The target is a Sel1 repeat protein from Alphaproteobacteria.

Target sequence: MAYSDTPVEPANLLGAHSLPDDLYRAGLAYATGTGTEINLVEAHKWFNLAAVRGHEDARAQRQEMAEMLTSAEVKLALQSARDWMKLAN

Starting minibinder sequence: ESIKEALKKGFKYDLSLATIDRIDIAFKYGLTEENKKILAIRMKKKIIKKKAKGNIQLSTEEKKELVKENTDLSDEQVDEIFDLLEEELKK

All structures and outcomes here are computed, not measured, and real binding may differ.

A first look at p.Ala18Leu suggests that it greatly hurts predicted binding. Ala18, in the binder's second helix, rests against target Gln61 and forms a backbone hydrogen bond with it. With leucine there, the complex cannot be modelled reliably. Because the backbone lies so close to the target, there may be room for little more than a methyl group.

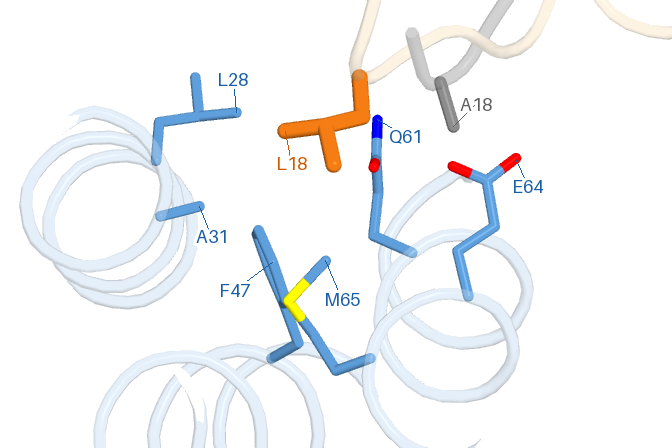
The p.Ala18Leu site near target Gln61, Glu64 and Met65, with the old side chain in gray, the new one in orange and target residues in blue. The close-ups each come from a single predicted structure, whose polar contacts are dashed; the text goes by what most predictions agree on, which may be fewer bonds.

Here is what p.Tyr29Asn does to the starting binder: it lowers predicted affinity. Tyr29 sits in a binder loop and lies against target Thr6, Pro7 and Thr34. The smaller asparagine may cover that surface less well in this design, although the variant has no dependable binding geometry to confirm it.

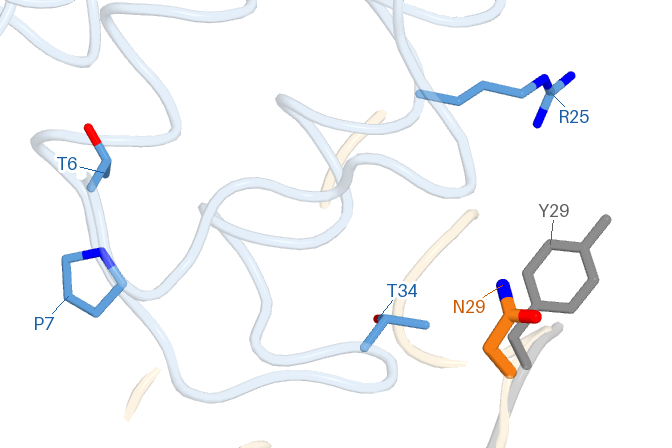
The p.Tyr29Asn site with target Thr6, Pro7, Arg25 and Thr34.

Set against the running best, still the starting design, the p.Ile25Tyr variant is predicted to bind tighter. Ile25, in the binder's second helix, contacts only target Leu28. Tyrosine keeps that contact and extends to target Ala29 and Thr34, so its broad ring probably buries more surface. Elsewhere, binder Lys50 gains a salt bridge to target Glu67, while binder Arg22 and Leu31 lose contact with target Thr32 and Gly33, respectively. The mutation is carried forward.

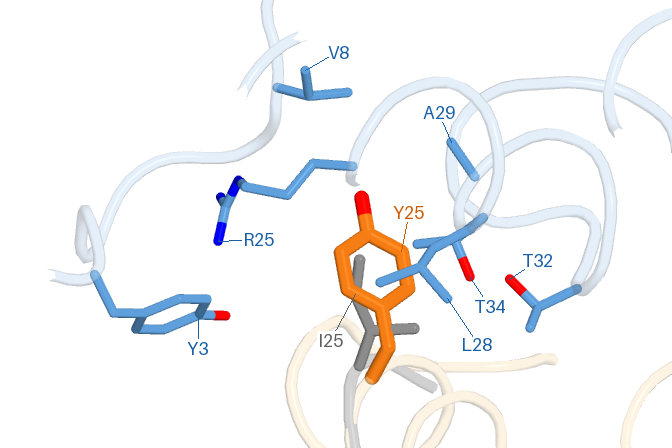
The p.Ile25Tyr site with target Leu28, Ala29 and Thr34.

The p.Asn35Met variant is one to drop, as it is expected to bind worse. Asn35, in the binder's third helix, hydrogen bonds to the backbone of target Gly33 and leans on target Ile38. Methionine merely lies against Gly33. An exposed loop backbone offers polar groups that an amide can pair with and methionine cannot, which plausibly explains the loss.

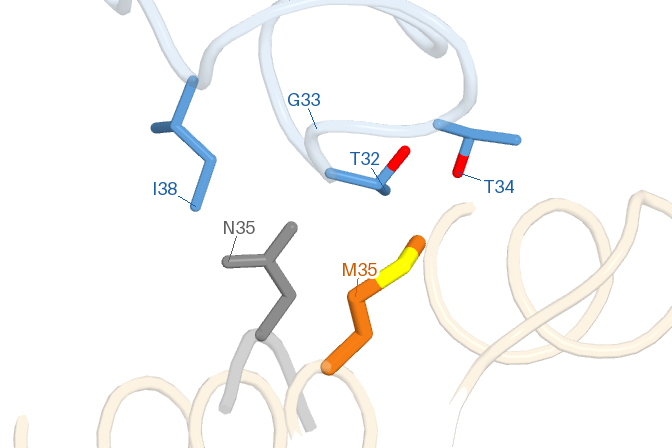
The p.Asn35Met site with target Thr32, Gly33, Thr34 and Ile38.

With p.Arg22Tyr applied, predicted binding is sharply reduced. From the binder's second helix, Arg22 hydrogen bonds to target Gln61, contacts Met65 and forms a salt bridge with Glu64. The tyrosine variant cannot be placed on the target with any certainty. A rigid ring may fit poorly where a flexible chain lay, and Arg22 stays.

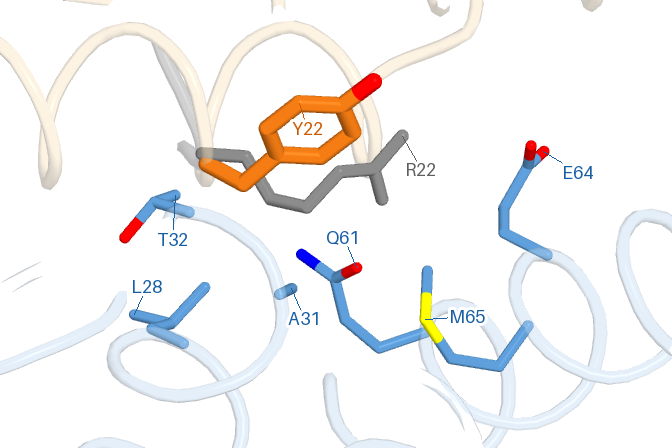
The p.Arg22Tyr site with target Gln61, Glu64 and Met65.

At a glance, p.Ala18Lys together with p.Lys50His seems to hurt modelled binding severely. The pair replaces the alanine nestled against target Gln61 and Glu64, and the third-helix lysine that pairs with target Glu67. No trustworthy complex emerges. Crowding at binder position 18 would agree with the leucine result, but this design cannot separate the two mutations.

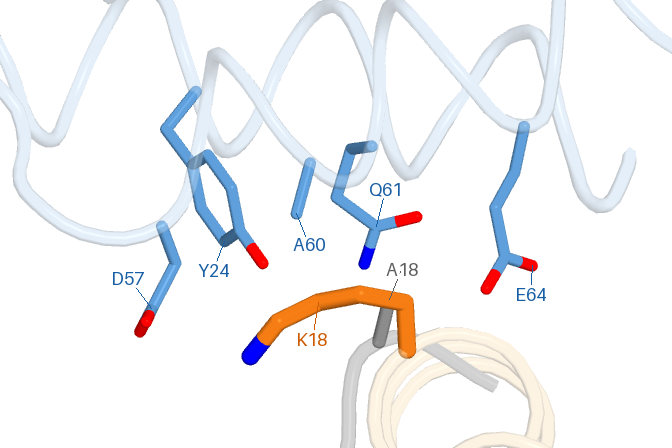
The p.Ala18Lys site with target Asp57, Ala60, Gln61 and Glu64.

What p.Leu31Gly does to this binder is raise its predicted affinity by a large margin. Leu31, in a binder loop, contacts target Thr32, whereas glycine only grazes Thr34. Binder Arg22 now settles against Thr32, and the salt bridge from binder Lys50 to target Glu67 disappears. These contacts hardly account for so large a gain; perhaps glycine relieves crowding or lets the loop bend more favorably. Gly31 joins Tyr25 in the running best.

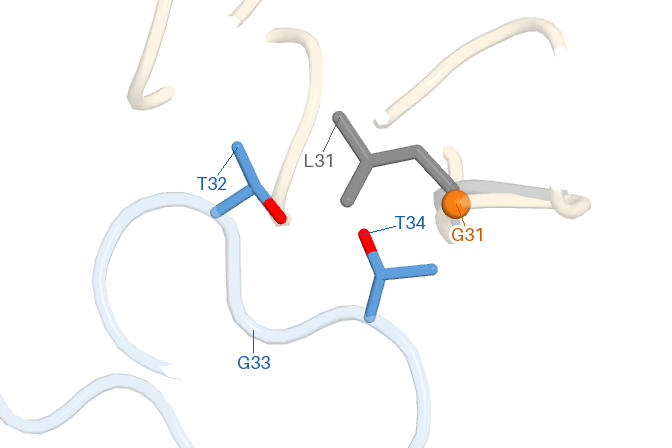
The p.Leu31Gly site with target Thr32, Gly33 and Thr34.

The p.Tyr29Arg variant and the running best are predicted to bind about equally. By now, binder Tyr29 only brushes target Arg25 and Thr34. Arginine hydrogen bonds to the backbone of target Thr6 and rests on Thr34, but it also brings a positive charge near target Arg25. The new bond and the repulsion may offset each other, and the mutation is not kept.

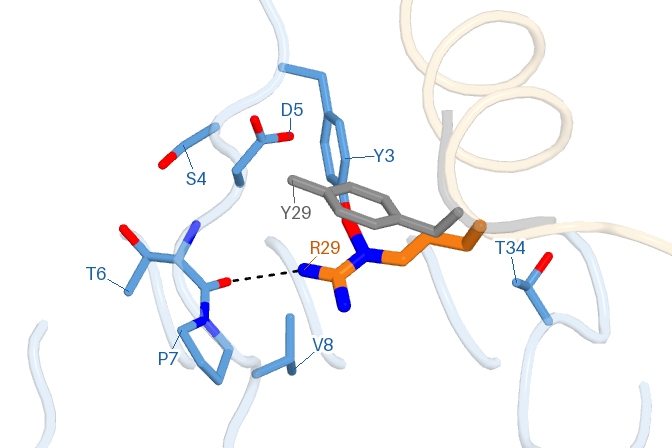
The p.Tyr29Arg site with target Thr6, Pro7 and Thr34.

The p.Arg22Leu variant brings no real gain or loss in computed binding. Leucine retains the contact with target Thr32 but gives up those with Gln61, Glu64 and Met65. Meanwhile, binder Lys8 pairs with target Glu56, and binder Asp21 hydrogen bonds to the backbone of target Ala2. Either these compensate or arginine's polar contacts are worth less than they appear, so lost charge alone is unlikely to explain the tyrosine result. Arg22 remains.

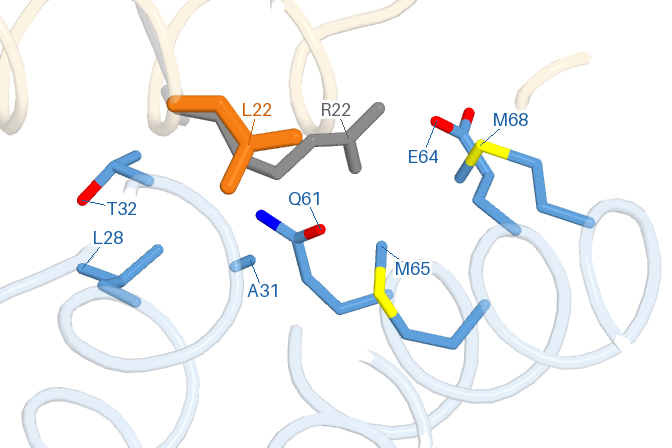
The p.Arg22Leu site with target Thr32, Gln61, Glu64 and Met65.

With p.Tyr29Trp applied, binding is expected to be roughly maintained. Tryptophan trades tyrosine's glancing contacts with target Arg25 and Thr34 for a contact with Ser4. That loop residue near the target's N terminus probably offers a large ring little shelter from water. The running best is unchanged.

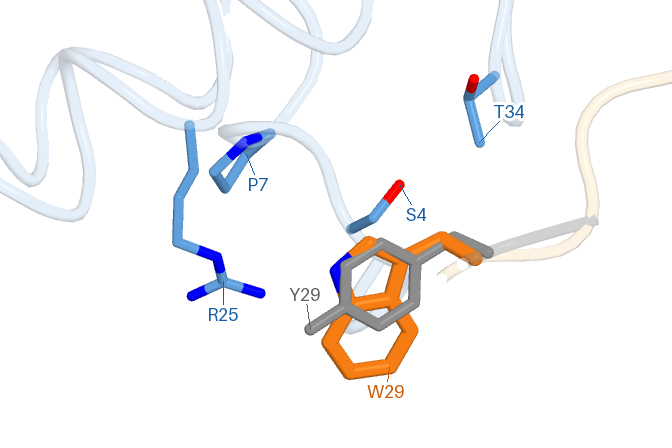
The p.Tyr29Trp site with target Ser4, Pro7, Arg25 and Thr34.

A look at p.Ala18Lys alone suggests that it badly hurts predicted binding. Binder Ala18 fits against target Ala60, Gln61 and Glu64. Lysine keeps the backbone hydrogen bond to Gln61, leaves Glu64 and forms a salt bridge with target Asp57. These apparently favorable contacts do not explain the loss. As with leucine, the likely cost is fitting a long side chain into a close approach between helices.

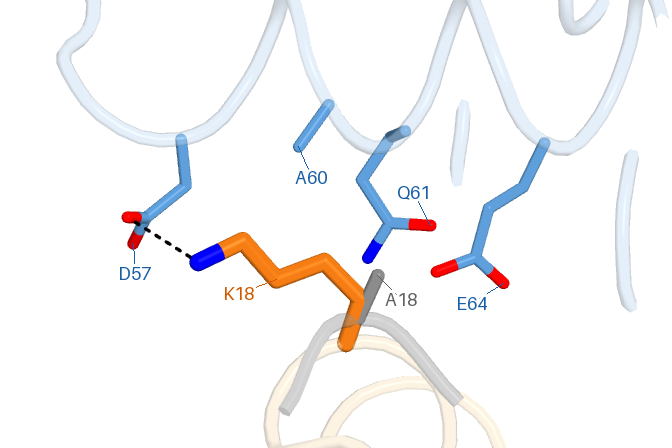
The p.Ala18Lys site with target Asp57, Ala60, Gln61 and Glu64.

Here is what p.Arg22Tyr does now that the binder carries Gly31: it again lowers predicted affinity steeply. The ring contacts target Leu28, Ala31, Thr32 and Met65 and hydrogen bonds to Gln61. However, target Glu64 loses both its salt bridge to this position and its hydrogen bonds from binder Ser16 and Thr19. Since leucine is tolerated, the inference is that the bulky ring disturbs the neighboring polar contacts.

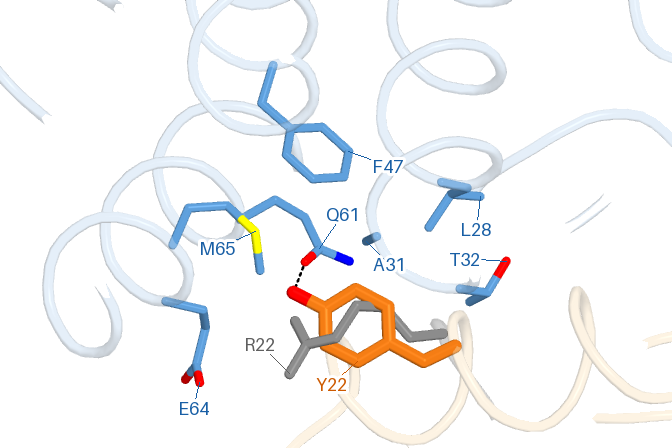
The p.Arg22Tyr site with target Leu28, Ala31, Thr32, Gln61, Glu64 and Met65.

Compared with the running best, the p.Lys49Ala variant is modelled to bind about the same. Lys49, in the binder's third helix, only skims target Glu67, and alanine makes no lasting contact. The position appears peripheral, and the mutation is not adopted.

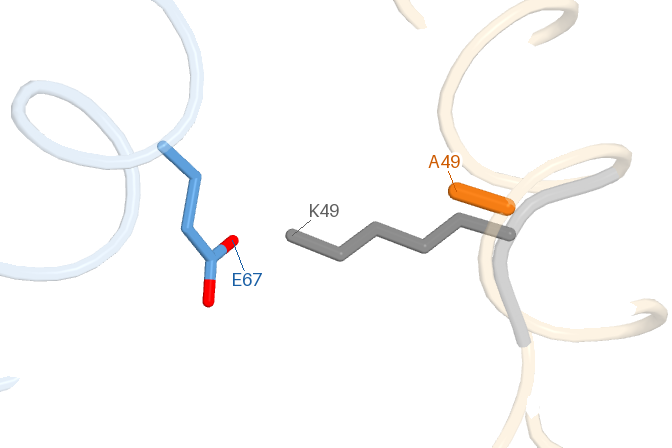
The p.Lys49Ala site with target Glu67.

The variant combining p.Ala18Lys and p.Arg22Met is one to drop, with far worse predicted binding. Binder Lys18 forms a salt bridge with target Glu64, while Met22 lies against target Ala31 and Thr32 without arginine's polar bonds. Binder Ser16 and Thr19 lose their hydrogen bonds to Glu64. Lys18 is damaging alone and could account for the result, so the effect of methionine is unresolved.

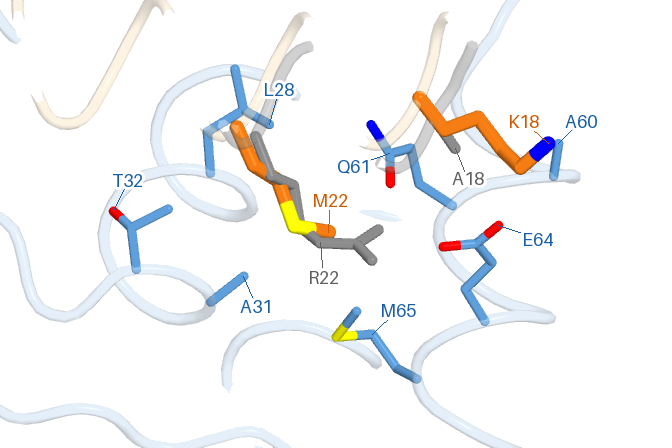
The p.Ala18Lys and p.Arg22Met sites with target Ala31, Thr32, Ala60, Gln61 and Glu64.

With p.Lys49Asn applied, predicted binding is essentially maintained. The faint contact with target Glu67 vanishes, and asparagine finds no stable partner. This agrees with the alanine result: the charge at binder position 49 seems to contribute little. The running best keeps its lysine.

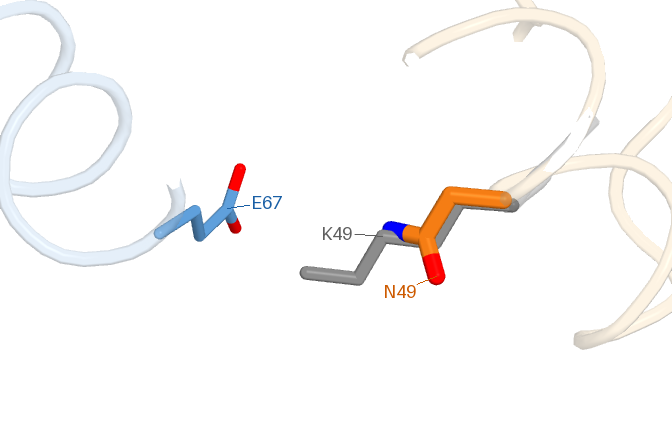
The p.Lys49Asn site with target Glu67.

On a quick assessment, p.Tyr29Asn together with p.Ile38Phe seems to help predicted binding. Binder Asn29, like the tyrosine before it, scarcely reaches target Arg25 and Thr34. In the third helix, binder Ile38 contacts the target's own Ile38, and phenylalanine extends this to target Leu40. Binder Asn35 leaves target Ile38 and gains a hydrogen bond to the backbone of Thr32, while binder Arg42 loses its hold on target Ala31 and Leu40. Better coverage of a hydrophobic patch is a plausible cause, but neither mutation is tested alone in this background. Both are carried forward.

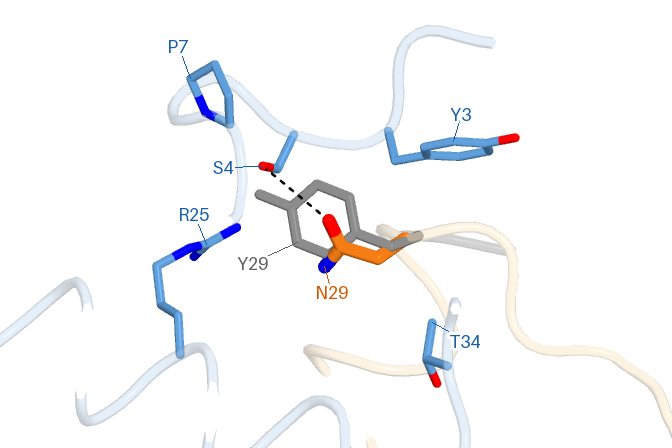
The p.Tyr29Asn site with target Ser4, Pro7, Arg25 and Thr34.

The effect of p.Gly31Tyr on this binder is a large fall in predicted affinity. Glycine lightly touches target Thr34, whereas tyrosine makes no persistent contact, and binder Lys46 loses its salt bridge to target Glu67. With both leucine and tyrosine faring much worse than glycine, this loop position probably needs glycine's small size or backbone freedom.

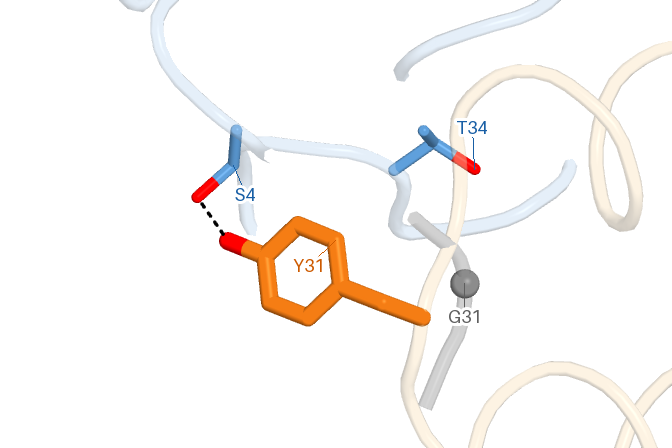
The p.Gly31Tyr site with target Ser4 and Thr34.

Against the running best, the variant with p.Asp21Pro and p.Phe38Asn is predicted to bind far more weakly. Binder Asp21 hydrogen bonds to target Tyr24, despite lying near the like-charged Asp57. Proline loses that bond and may distort the second helix. Binder Asn38 still meets target Ile38 but no longer reaches Leu40, and it places a polar group on a hydrophobic patch. Contacts with target Gln61 and Glu64 also thin out. Either mutation, or both, could be responsible.

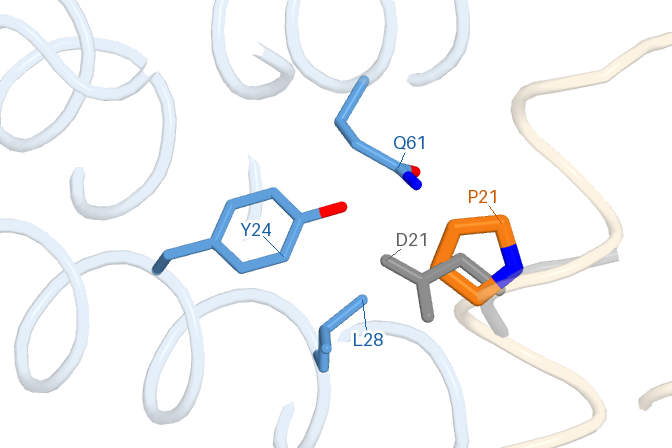
The p.Asp21Pro site with target Tyr24, Leu28 and Gln61.

The p.Asn35Leu variant is one to discard, since it is expected to bind far worse. Binder Asn35 now hydrogen bonds to the backbone of target Thr32 and Gly33. Leucine is similar in size but has no side-chain group to make such bonds, and its binding geometry is too uncertain to interpret. Taken with the methionine result, this points to the amide as the important feature.

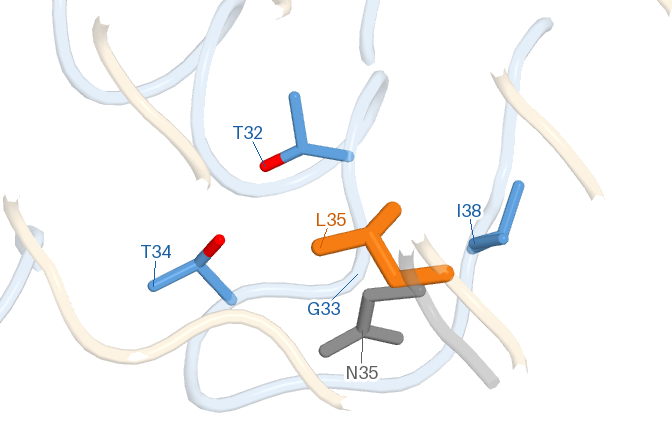
The p.Asn35Leu site with target Thr32, Gly33, Thr34 and Ile38.

The best design overall carries p.Ile25Tyr, p.Tyr29Asn, p.Leu31Gly and p.Ile38Phe. It is predicted to bind far better than the starting design, and its interface is modelled with confidence.

Final sequence: ESIKEALKKGFKYDLSLATIDRIDYAFKNGGTEENKKFLAIRMKKKIIKKKAKGNIQLSTEEKKELVKENTDLSDEQVDEIFDLLEEELKK

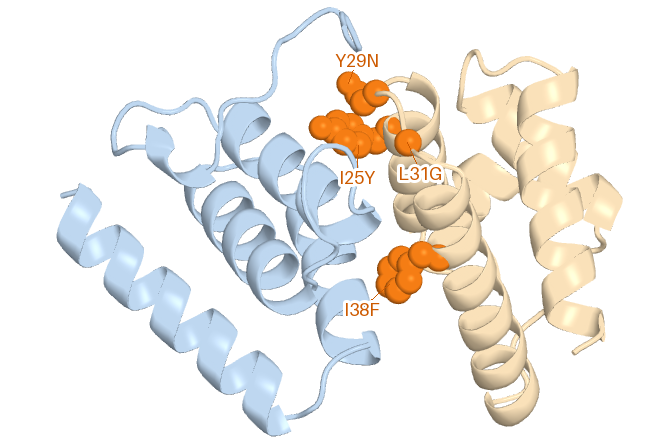
The whole final complex, with the target in pale blue, the binder in pale orange and the side chains that differ from the start as orange spheres.

Along the target helix bearing Gln61 and Glu64, the predictions favor a close fit surrounded by polar contacts. Binder position 18 does best as a small alanine. Binder Ser16, Thr19, Arg22 and Lys46 converge on target Glu64, with Lys46 also reaching Glu67, although of these only Arg22 is varied, and leucine can replace it. Nearby, binder Asp21 hydrogen bonds to target Tyr24, and binder Arg42 rests on target Met68.

Around the target stretch from Leu28 to Leu40, the predictions favor a broad tyrosine ring at binder position 25, glycine at 31, and asparagine at 35 to pair with the exposed loop backbone. Phenylalanine at 38 appears to suit the hydrophobic patch, though its benefit is seen only alongside Asn29. Binder position 49 is tolerant, as is 29 once Tyr25 and Gly31 are present.

The predictions disfavor long side chains at binder position 18, tyrosine at 22, bulk at 31, hydrophobic replacements at 35, and the pairing of Pro21 with Asn38. An added salt bridge or a wider contact offers no assurance of better predicted binding when the side chain may be too large for its site.